# Side-chain changes in a nanobody against a cyclic diguanosine monophosphate-binding protein

The target was a cyclic diguanosine monophosphate-binding protein from Gammaproteobacteria.

Target sequence: MSPTTSSDRRRFQRISFDAEVTIQQSNRSWISQLLDISFRGALVHEPADWDKADANSPFELRVNLGAEHLISFSGHLRHTEKGHLGFSCEHMDLDSASTLRRLVELNLGSSALLERELAALIETV

Starting nanobody, numbered sequentially: QVQLVESGGGLVQAGGSLRLACIASGRTFSIDIVAWFRQAPGKEREFVAAIDWSGGSTYYGESVKGRFTISRDNAKNTVYLQMNRLKPEDTAVYFCAALEVFLRVSGPLSVIVFWGQGTQVTVSS

Backbone model:
């Protein structure tokens, strides 16, 4: 592969999705949008009416990735910064885990993962 | 968190073989990829091989293709690197890495990497 835009960070093709997130705690709920997701948790936009949340208690998140891709998990708020909320994933049911696993597989496989591109993804660690 | 322990390194004559093992423990369900890297004194870290956790797809650096084989045993949470026809140029500290992949709604994929302590491989001529 001679032509290199090697400074180009196009590493993996990702599944395009419009991802709405429902955040729930007790009898309250908020609607947000997903920024990223992994088995560690999710990063979302802060909802406009977030001021009533209890940051020290657990939340349930439901992530609708479209095309019947629904992921639910429970966890705690771990980061609040620049209008973003970071939630840990402490429990995820088997259906959600299978869905997330398959989405990761599709993104890695559709990227035609190359040796150099994989190394570039993690060499900054 | 994920913890990784490498074993199997040592001294071997050129043309010989070694089998490295990387044993994962802790939050292993979050692992998406396990990879081997190596670093010789005074050189940059080099990608060696990787295997995805769920699909079993394997990837190899050009310098080791045809000589090294990566495989896994999920029952033991262990990834193996079989190294055949070893050359003095293969002398390095070999590191196992576990990668957790983040799916981003916009932008490239990102990863978090957990490293093992490394195991020395020395190939004498």
């Amino acid at each position: 592969m001679s032509p290199t835009t090697s400074s180009d960070r196009r590493r993996f093709q990702r599944i395009s999705f419009d991802a709405e997130v429902t955040i729930q705690q007790s009898n309250r709920s908020w609607i947000s949008q997903l920024l990223d997701i992994s088995f560690r948790g999710a990063l979302v936009h802060e909802p406009a009416d977030w001021d009533k949340a209890d940051a020290n208690s657990p939340f349930e998140l439901r992530v609708n990735l479209g095309a019947e891709h629904l992921i639910s998990f429970s966890g705690h708020l771990r980061h609040t910064e620049k209008g973003h909320l970071g939630f840990s994933c402490e429990h995820m049911d088997l259906d959600s885990a299978s869905t997330l696993r398959r989405l990761v597989e599709l993104n890695l496989g559709s990227s035609a993962l190359l040796e150099r591109e994989l190394a570039a993804l993690i060499e900054t660690v | 968190q994920v913890q990784l322990v490498e074993s199997g390194g040592g001294l071997v004559q050129a043309g010989g073989s070694l089998r490295l093992a990387c044993i994962a423990s802790g939050r292993t369900f979050s692992i998406d990829i396990v990879a081997w890297f190596r670093q010789a004194p005074g050189k940059e870290r080099e990608f060696v091989a990787a295997i995805d956790w769920s699909g079993g797809s394997t990837y190899y650096g050009e310098s080791v293709k045809g000589r090294f084989t990566i495989s896994r045993d999920n029952a033991k949470n262990t990834v193996y690197l079989q190294m055949n026809r070893l050359k003095p140029e293969d002398t390095a500290v070999y590191f196992c890495a576990a990668l957790e992949v983040f799916l981003r709604v916009s932008g490239p994929l990102s990863v978090i990497v957990f490293w093992g302590q490394g195991t020395q491989v020395t190939v004498s001529s």

All structures and binding outcomes here were predicted by computer, and none was measured.

## Trial 1: p.Arg104Lys and p.Val105Ile

Two conservative changes were made in the binder's CDR3. Arg104 lay against target Asp36, while Val105 touched target Phe17, Leu34 and Leu35 and hydrogen-bonded through its backbone to target Arg14 and Leu35.

The pair was predicted to be damaging, so the starting design remained the parent. Lys104 and Ile105 kept these contacts except the bond to Arg14, and binder Val113 left target Ile122. The bulkier isoleucine may have fitted less well, though its effect was not isolated.

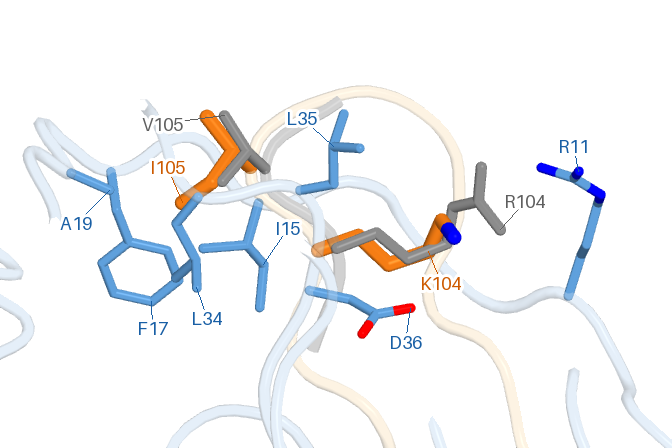
The changes p.Arg104Lys and p.Val105Ile are shown with old side chains gray, new ones orange, and target residues, including Phe17, Leu34, Leu35 and Asp36, blue. Throughout, dashed lines are the polar contacts of just the one model drawn; the text counts only contacts that most of the models share.

## Trial 2: p.Asp32Ser, p.Ile33Pro and p.Leu109Met

In CDR1, Asp32 formed a salt bridge with target Arg101 and touched target Val104, while Ile33 met target Leu108. In CDR3, Leu109 contacted target Phe12 and Asn107.

Replacing them was predicted to destabilize the complex severely, and no reliable pose emerged. Proline restricts the backbone and lacks an amide hydrogen, so it may have distorted CDR1.

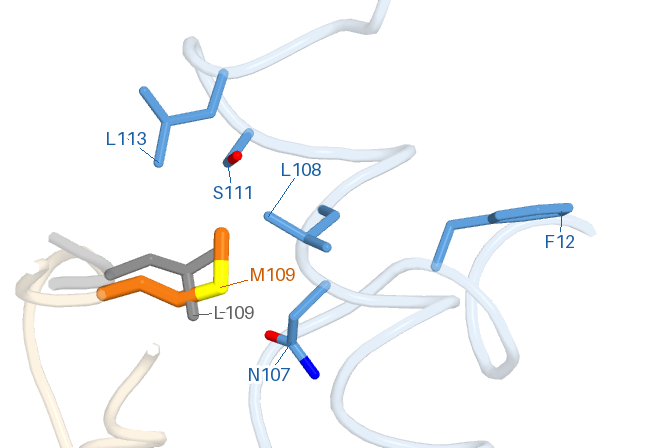
The change p.Leu109Met appears near target Phe12, Asn107 and Leu108.

## Trial 3: p.Arg27Phe, p.Phe29Glu and p.Gly55Lys

Binder Arg27 hydrogen-bonded to the backbone of target Phe39 and Cys89. Binder Phe29 rested on that same phenylalanine and bonded through its backbone to target Arg101, whereas binder Gly55 had no regular partner.

These changes were predicted to be highly damaging. The binder could not be placed with confidence, plausibly because it had lost hydrogen-bond donors and traded an aromatic contact for a charge.

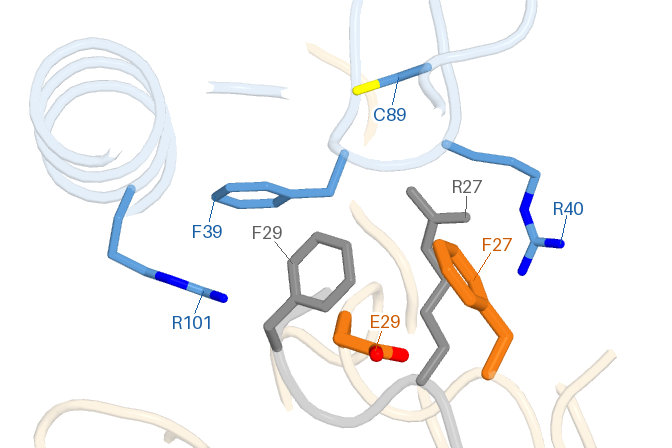
Target Phe39, Arg40, Cys89 and Arg101 are drawn around p.Arg27Phe and p.Phe29Glu.

## Trial 4: p.Val101Asp and p.Phe102Ser

Polar residues replaced binder Val101, which touched target Val104, and binder Phe102, which lay over target Ser38.

The complex was predicted to be greatly destabilized, and its geometry was uncertain. A likely cost was stripping water from a carboxylate beside the target's nonpolar valine.

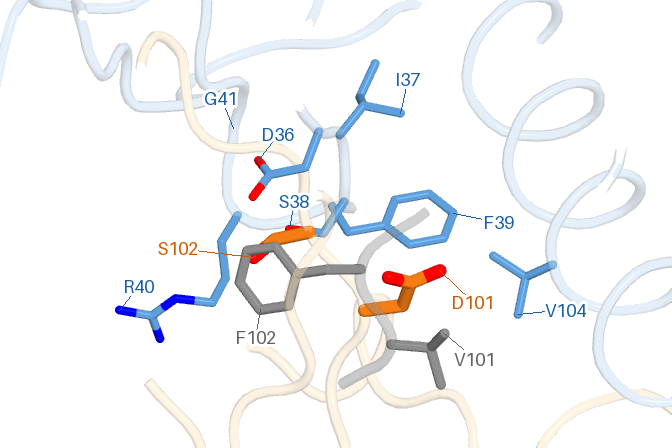
The changes p.Val101Asp and p.Phe102Ser are overlaid on the parent's pose near target Ser38 and Val104.

## Trial 5: p.Ser54Asp, p.Phe102Arg and p.Leu103Lys

Three binder positions acquired charges. Ser54 had touched target Arg101 and hydrogen-bonded to target Glu105, and Phe102 had met target Ser38. Binder Leu103 had paired backbones with target Ile37 while nestling against target Leu103, Val104 and Asn107.

The combination was predicted to be severely damaging and gave no dependable pose. Aspartate may have repelled Glu105, and lysine probably suited the largely nonpolar pocket poorly.

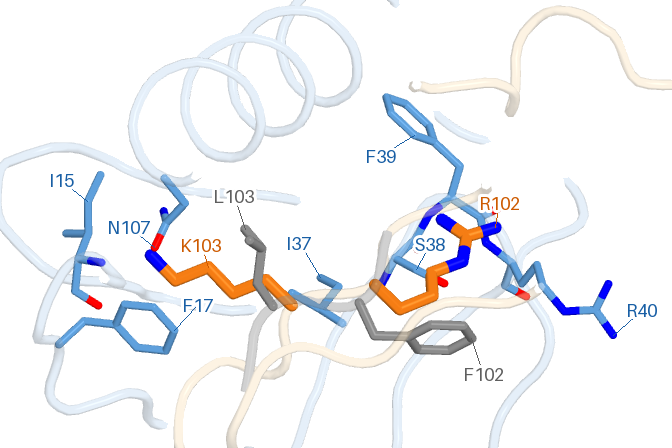
Laid onto the parent's pose, p.Phe102Arg and p.Leu103Lys appear with target Ile37, Ser38, Arg40 and Asn107.

## Trial 6: p.Ser30Tyr and p.Leu99Ala

Binder Ser30, against target Phe39, was enlarged, and binder Leu99, against target Ile122, was shortened.

Together the changes were predicted to destabilize the complex. Tyr30 reached target Phe39 and Arg40, but Ala99 made no lasting contact and binder Arg27 lost its hydrogen bonds to the target backbone. The added aromatic surface apparently did not repay these losses.

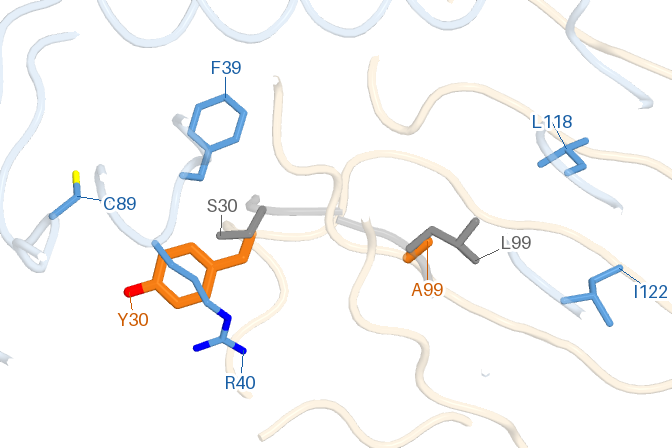
The changes p.Ser30Tyr and p.Leu99Ala are shown with target Phe39, Arg40 and Ile122.

## Trial 7: p.Leu103Phe and p.Val113Gln

An aromatic ring replaced binder Leu103, which sat among target Ile37, Leu103, Val104 and Asn107. An amide replaced binder Val113, which touched target Ile122 and Val125.

This was predicted to be very damaging, and the binding mode was unresolved. The ring may have been too large for the pocket, or glutamine too polar for its aliphatic neighbors.

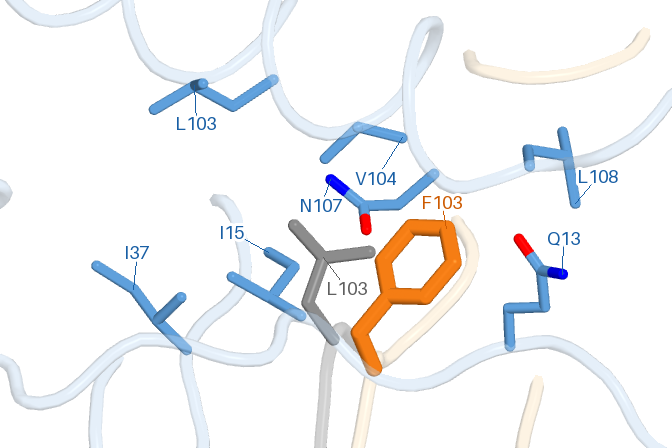
Target Ile37, Leu103, Val104 and Asn107 are drawn around the binder's p.Leu103Phe.

## Trial 8: p.Ile33Val, p.Ser54Ala and p.Phe114Leu

Three binder side chains were trimmed: Ile33 on target Leu108, Ser54 beside target Arg101 and Glu105, and Phe114, which only grazed target Arg40.

The trimming was predicted to destabilize the complex sharply. With no trustworthy pose, the cause stayed unclear, although thinner packing against Leu108 or weaker support for the loops was possible.

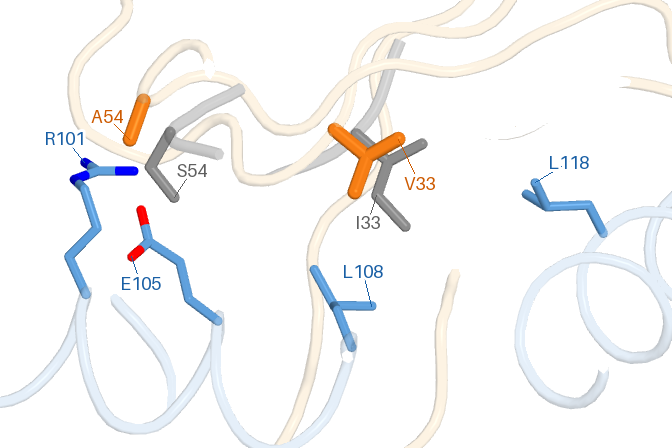
The changes p.Ile33Val and p.Ser54Ala appear with target Arg101, Glu105 and Leu108.

## Trial 9: p.Ile33Gly, p.Val101Ile and p.Leu103Ile

Binder Ile33 lost the side chain that met target Leu108. Isoleucine replaced binder Val101 and Leu103, both of which touched target Val104.

The set was predicted to be strongly damaging and yielded no credible pose. Glycine could have left a cavity, and the isoleucines, although nonpolar, could have had unsuitable shapes.

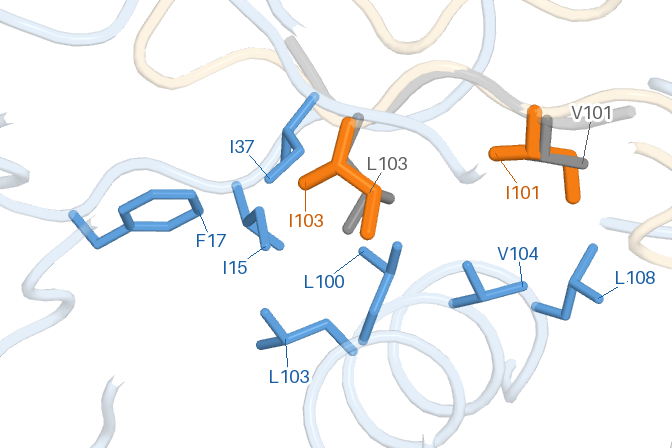
The binder's p.Val101Ile and p.Leu103Ile are shown near target Ile37, Leu103 and Val104.

## Trial 10: p.Asp52Ser and p.Gly55Ser

Serine replaced Asp52 and Gly55 in CDR2, neither of which contacted the target consistently.

The pair was predicted to destabilize the complex greatly, leaving the binder's position uncertain. The contacts offered no explanation, and neither change could be singled out.

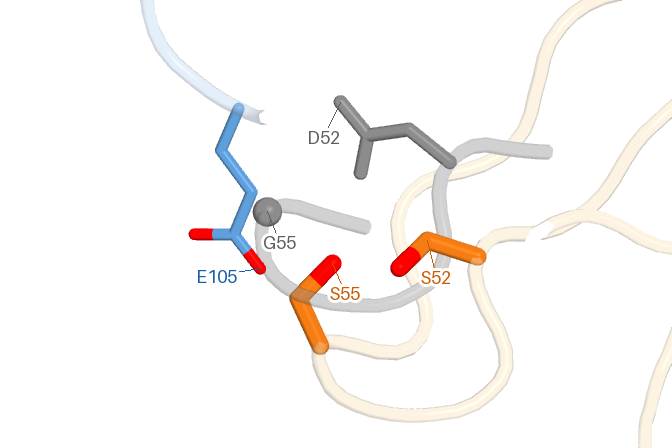
Target Glu105 is drawn with p.Asp52Ser and p.Gly55Ser.

## Trial 11: p.Phe102Ile and p.Ile112Leu

Binder Phe102, on target Ser38, became aliphatic, and binder Ile112, which brushed target Arg40, became its isomer.

These changes were predicted to be advantageous, and the variant became the parent. Ile102 lay against target Asp36, while Leu112 still only brushed Arg40. A compact nonpolar residue may have fitted this target strand better than a ring, though either change could have contributed.

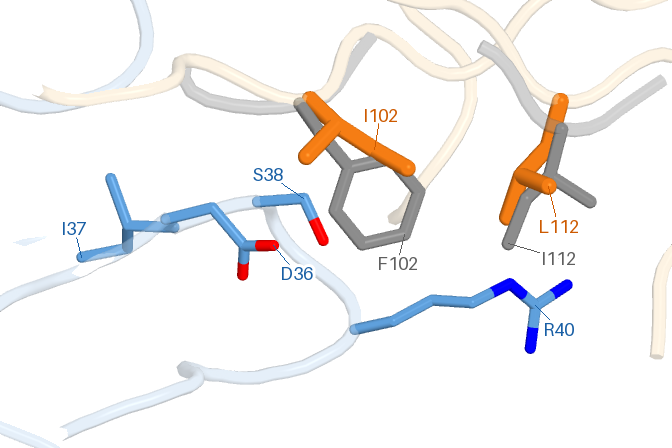
The changes p.Phe102Ile and p.Ile112Leu appear with target Asp36, Ser38 and Arg40.

## Trial 12: p.Asp52Leu, p.Ser54Gly and p.Val105Thr

In the new parent, Asp52 had no regular partner and Ser54 scarcely reached target Glu105. Binder Val105 touched target Phe17, Leu34 and Leu35, pairing backbones with the last.

The changes were predicted to stabilize the complex, and all three were carried forward. Thr105 kept valine's contacts and added hydrogen bonds to the backbone of Leu34 and Leu35. Leu52 settled against Glu105, and Gly54 grazed target Arg101. The gain plausibly came from adding a hydroxyl within valine's shape, removing an acid near the target's glutamate, or both.

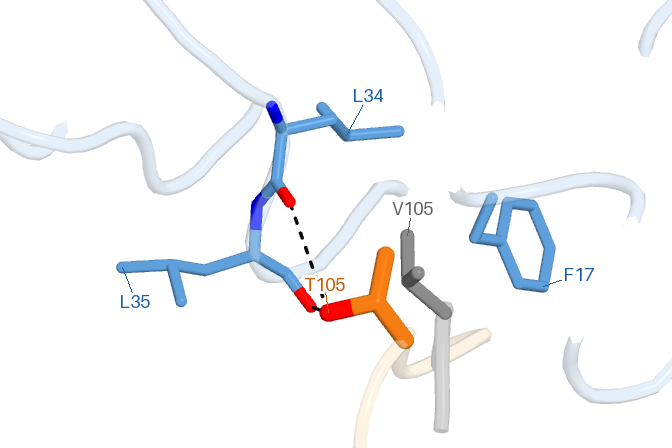
Target Phe17, Leu34 and Leu35 are drawn around p.Val105Thr.

## Trial 13: p.Leu99Phe, p.Pro108Ile and p.Ser110Asn

In CDR3, Leu99 lightly touched target Leu118, Pro108 skimmed target Gln13, and Ser110 had no persistent contact.

Their replacement was predicted to be damaging. Phe99 engaged target Leu118 and Ile122, while Ile108 and Asn110 found no stable partners. Contacts also formed elsewhere, including a restored salt bridge from binder Asp32 to target Arg101, so the interface did not explain the decline. Removing proline may have loosened the loop.

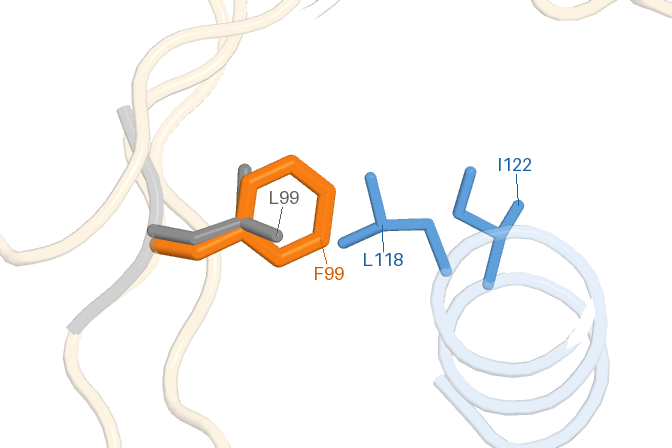
The change p.Leu99Phe is shown with target Leu118 and Ile122.

## Trial 14: p.Arg104Tyr and p.Leu109Trp

Aromatic residues replaced binder Arg104, against target Asp36, and binder Leu109, against target Asn107.

The pair was predicted to be highly damaging. Tyr104 kept Asp36 and hydrogen-bonded to target Arg9, while Trp109 engaged target Phe12, Gln13, Arg14, Asn107 and Leu108. However, the binder shifted: its Arg27 lost the bonds to the target backbone, and its Phe29 left target Phe39. In this setting, the new contacts seemed to come at CDR1's expense.

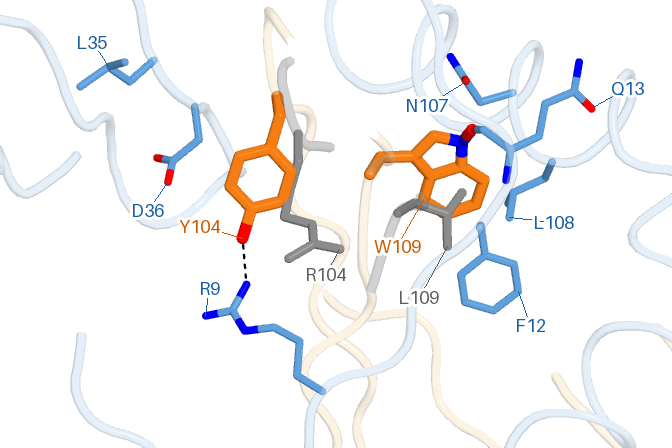
The changes p.Arg104Tyr and p.Leu109Trp appear with target Arg9, Phe12, Asp36 and Asn107.

## Trial 15: p.Asp32Asn and p.Gly55Ser

In the parent, Asp32 touched target Phe39 and Val104 without forming a salt bridge, and Gly55 just reached target Glu105.

The complex was predicted to be stabilized, and both changes entered the parent. Asn32 kept the same neighbors, Ser55 hydrogen-bonded to Glu105 through backbone and side chain, and the backbone of binder Gly54 joined in. These bonds, and a neutral residue beside nonpolar ones, probably helped. Ser55 had been part of the damaging pair in trial 10, so its value may have depended on its surroundings.

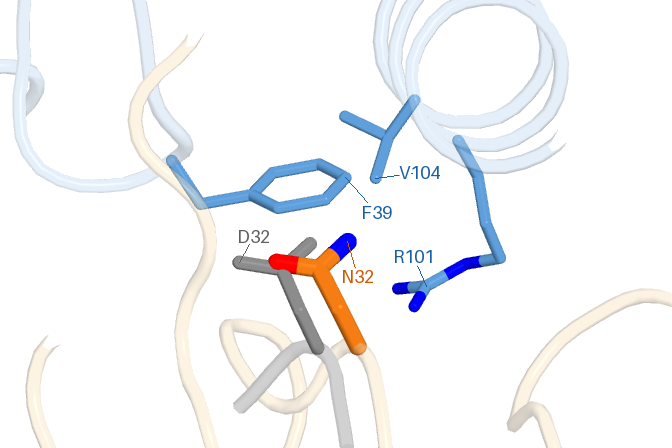
Target Phe39, Arg101 and Val104 are drawn around p.Asp32Asn.

## Trial 16: p.Arg104Tyr, p.Pro108Ser and p.Leu109Trp

Binder Arg104 still lay on target Asp36. Binder Pro108 had no lasting contact, and its neighbor Leu109 only skimmed target Asn107 and Leu108.

The changes were predicted to be tolerated, without clear gain, so the parent was retained. Tyr104 stayed on Asp36, and Ser108 grazed target Arg14. Trp109 bonded to the backbone of Asn107 and touched target Leu108, Leu114 and Glu117, perhaps offset by lost framework contacts with target Ile122. Either Ser108 or the altered parent could explain the contrast with trial 14.

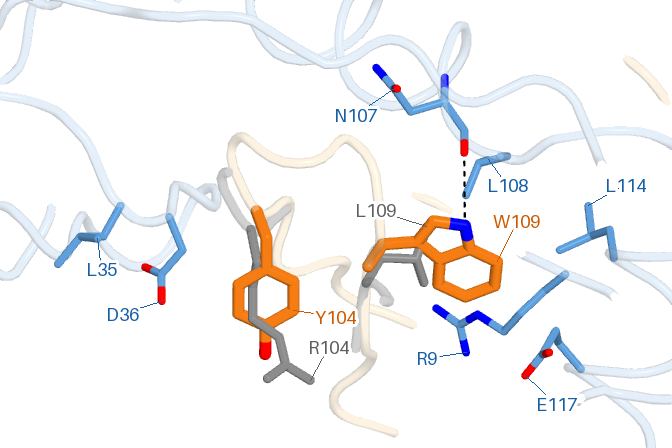
The changes p.Arg104Tyr and p.Leu109Trp are shown with target Asp36, Asn107, Leu114 and Glu117.

## Trial 17: p.Leu52Asp and p.Ser55Gly

Two CDR2 positions reverted to their starting residues. Leu52 had rested on target Glu105 and Leu108, and Ser55 had hydrogen-bonded to that glutamate.

The reversal was predicted to destabilize the complex and was not kept. Asp52 placed its negative charge near Glu105, Gly55 hardly touched it, and binder Gly54 lost its bond to it. Repulsion and lost hydrogen bonding were both likely contributors.

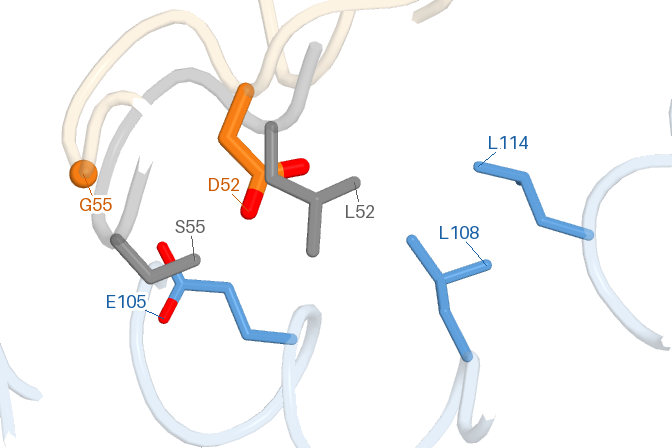
The changes p.Leu52Asp and p.Ser55Gly appear with target Glu105, Leu108 and Leu114.

## The resulting design

The best design came from trial 15 and was predicted to form a far more stable complex than the starting nanobody. It carried p.Asp32Asn, p.Asp52Leu, p.Ser54Gly, p.Gly55Ser, p.Phe102Ile, p.Val105Thr and p.Ile112Leu.

Final sequence: QVQLVESGGGLVQAGGSLRLACIASGRTFSINIVAWFRQAPGKEREFVAAILWGSGSTYYGESVKGRFTISRDNAKNTVYLQMNRLKPEDTAVYFCAALEVILRTSGPLSVLVFWGQGTQVTVSS

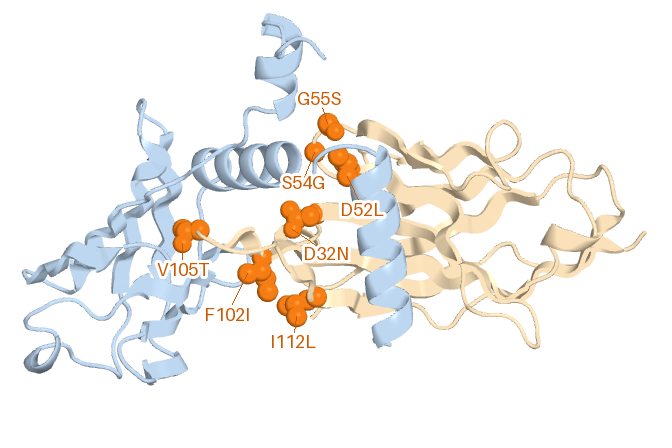
The whole complex is shown with the target pale blue, the binder pale orange, and side chains that differ from the start as orange spheres.

## What the predictions favored

Because changes always came in groups, preferences at single positions remained inferences.

In CDR3, the predictions favored aliphatic residues: Val101 against target Val104, Ile102 along target Asp36 and Ser38, and Leu103 in the pocket between target Ile37 and the adjacent helix. Binder Thr105 combined packing with hydrogen bonds to the backbone of target Leu34 and Leu35. Binder Glu100, never varied, formed a salt bridge with target Arg40.

In CDR1, they favored Arg27 for bonding to the target backbone, aromatic Phe29 and neutral Asn32 against target Phe39, and Ile33 against target Leu108. In CDR2, they favored nonpolar Leu52 and the small hydrogen-bond donors Gly54 and Ser55 around target Glu105. The binder's unchanged framework residues Phe37 and Phe47 covered the target helix around Leu118.

The predictions argued against acids near target Glu105, charges at binder positions 101 to 103, and combinations that replaced binder Ile33 or Leu103. Extra contacts did not pay when they cost binder Arg27 its hydrogen bonds.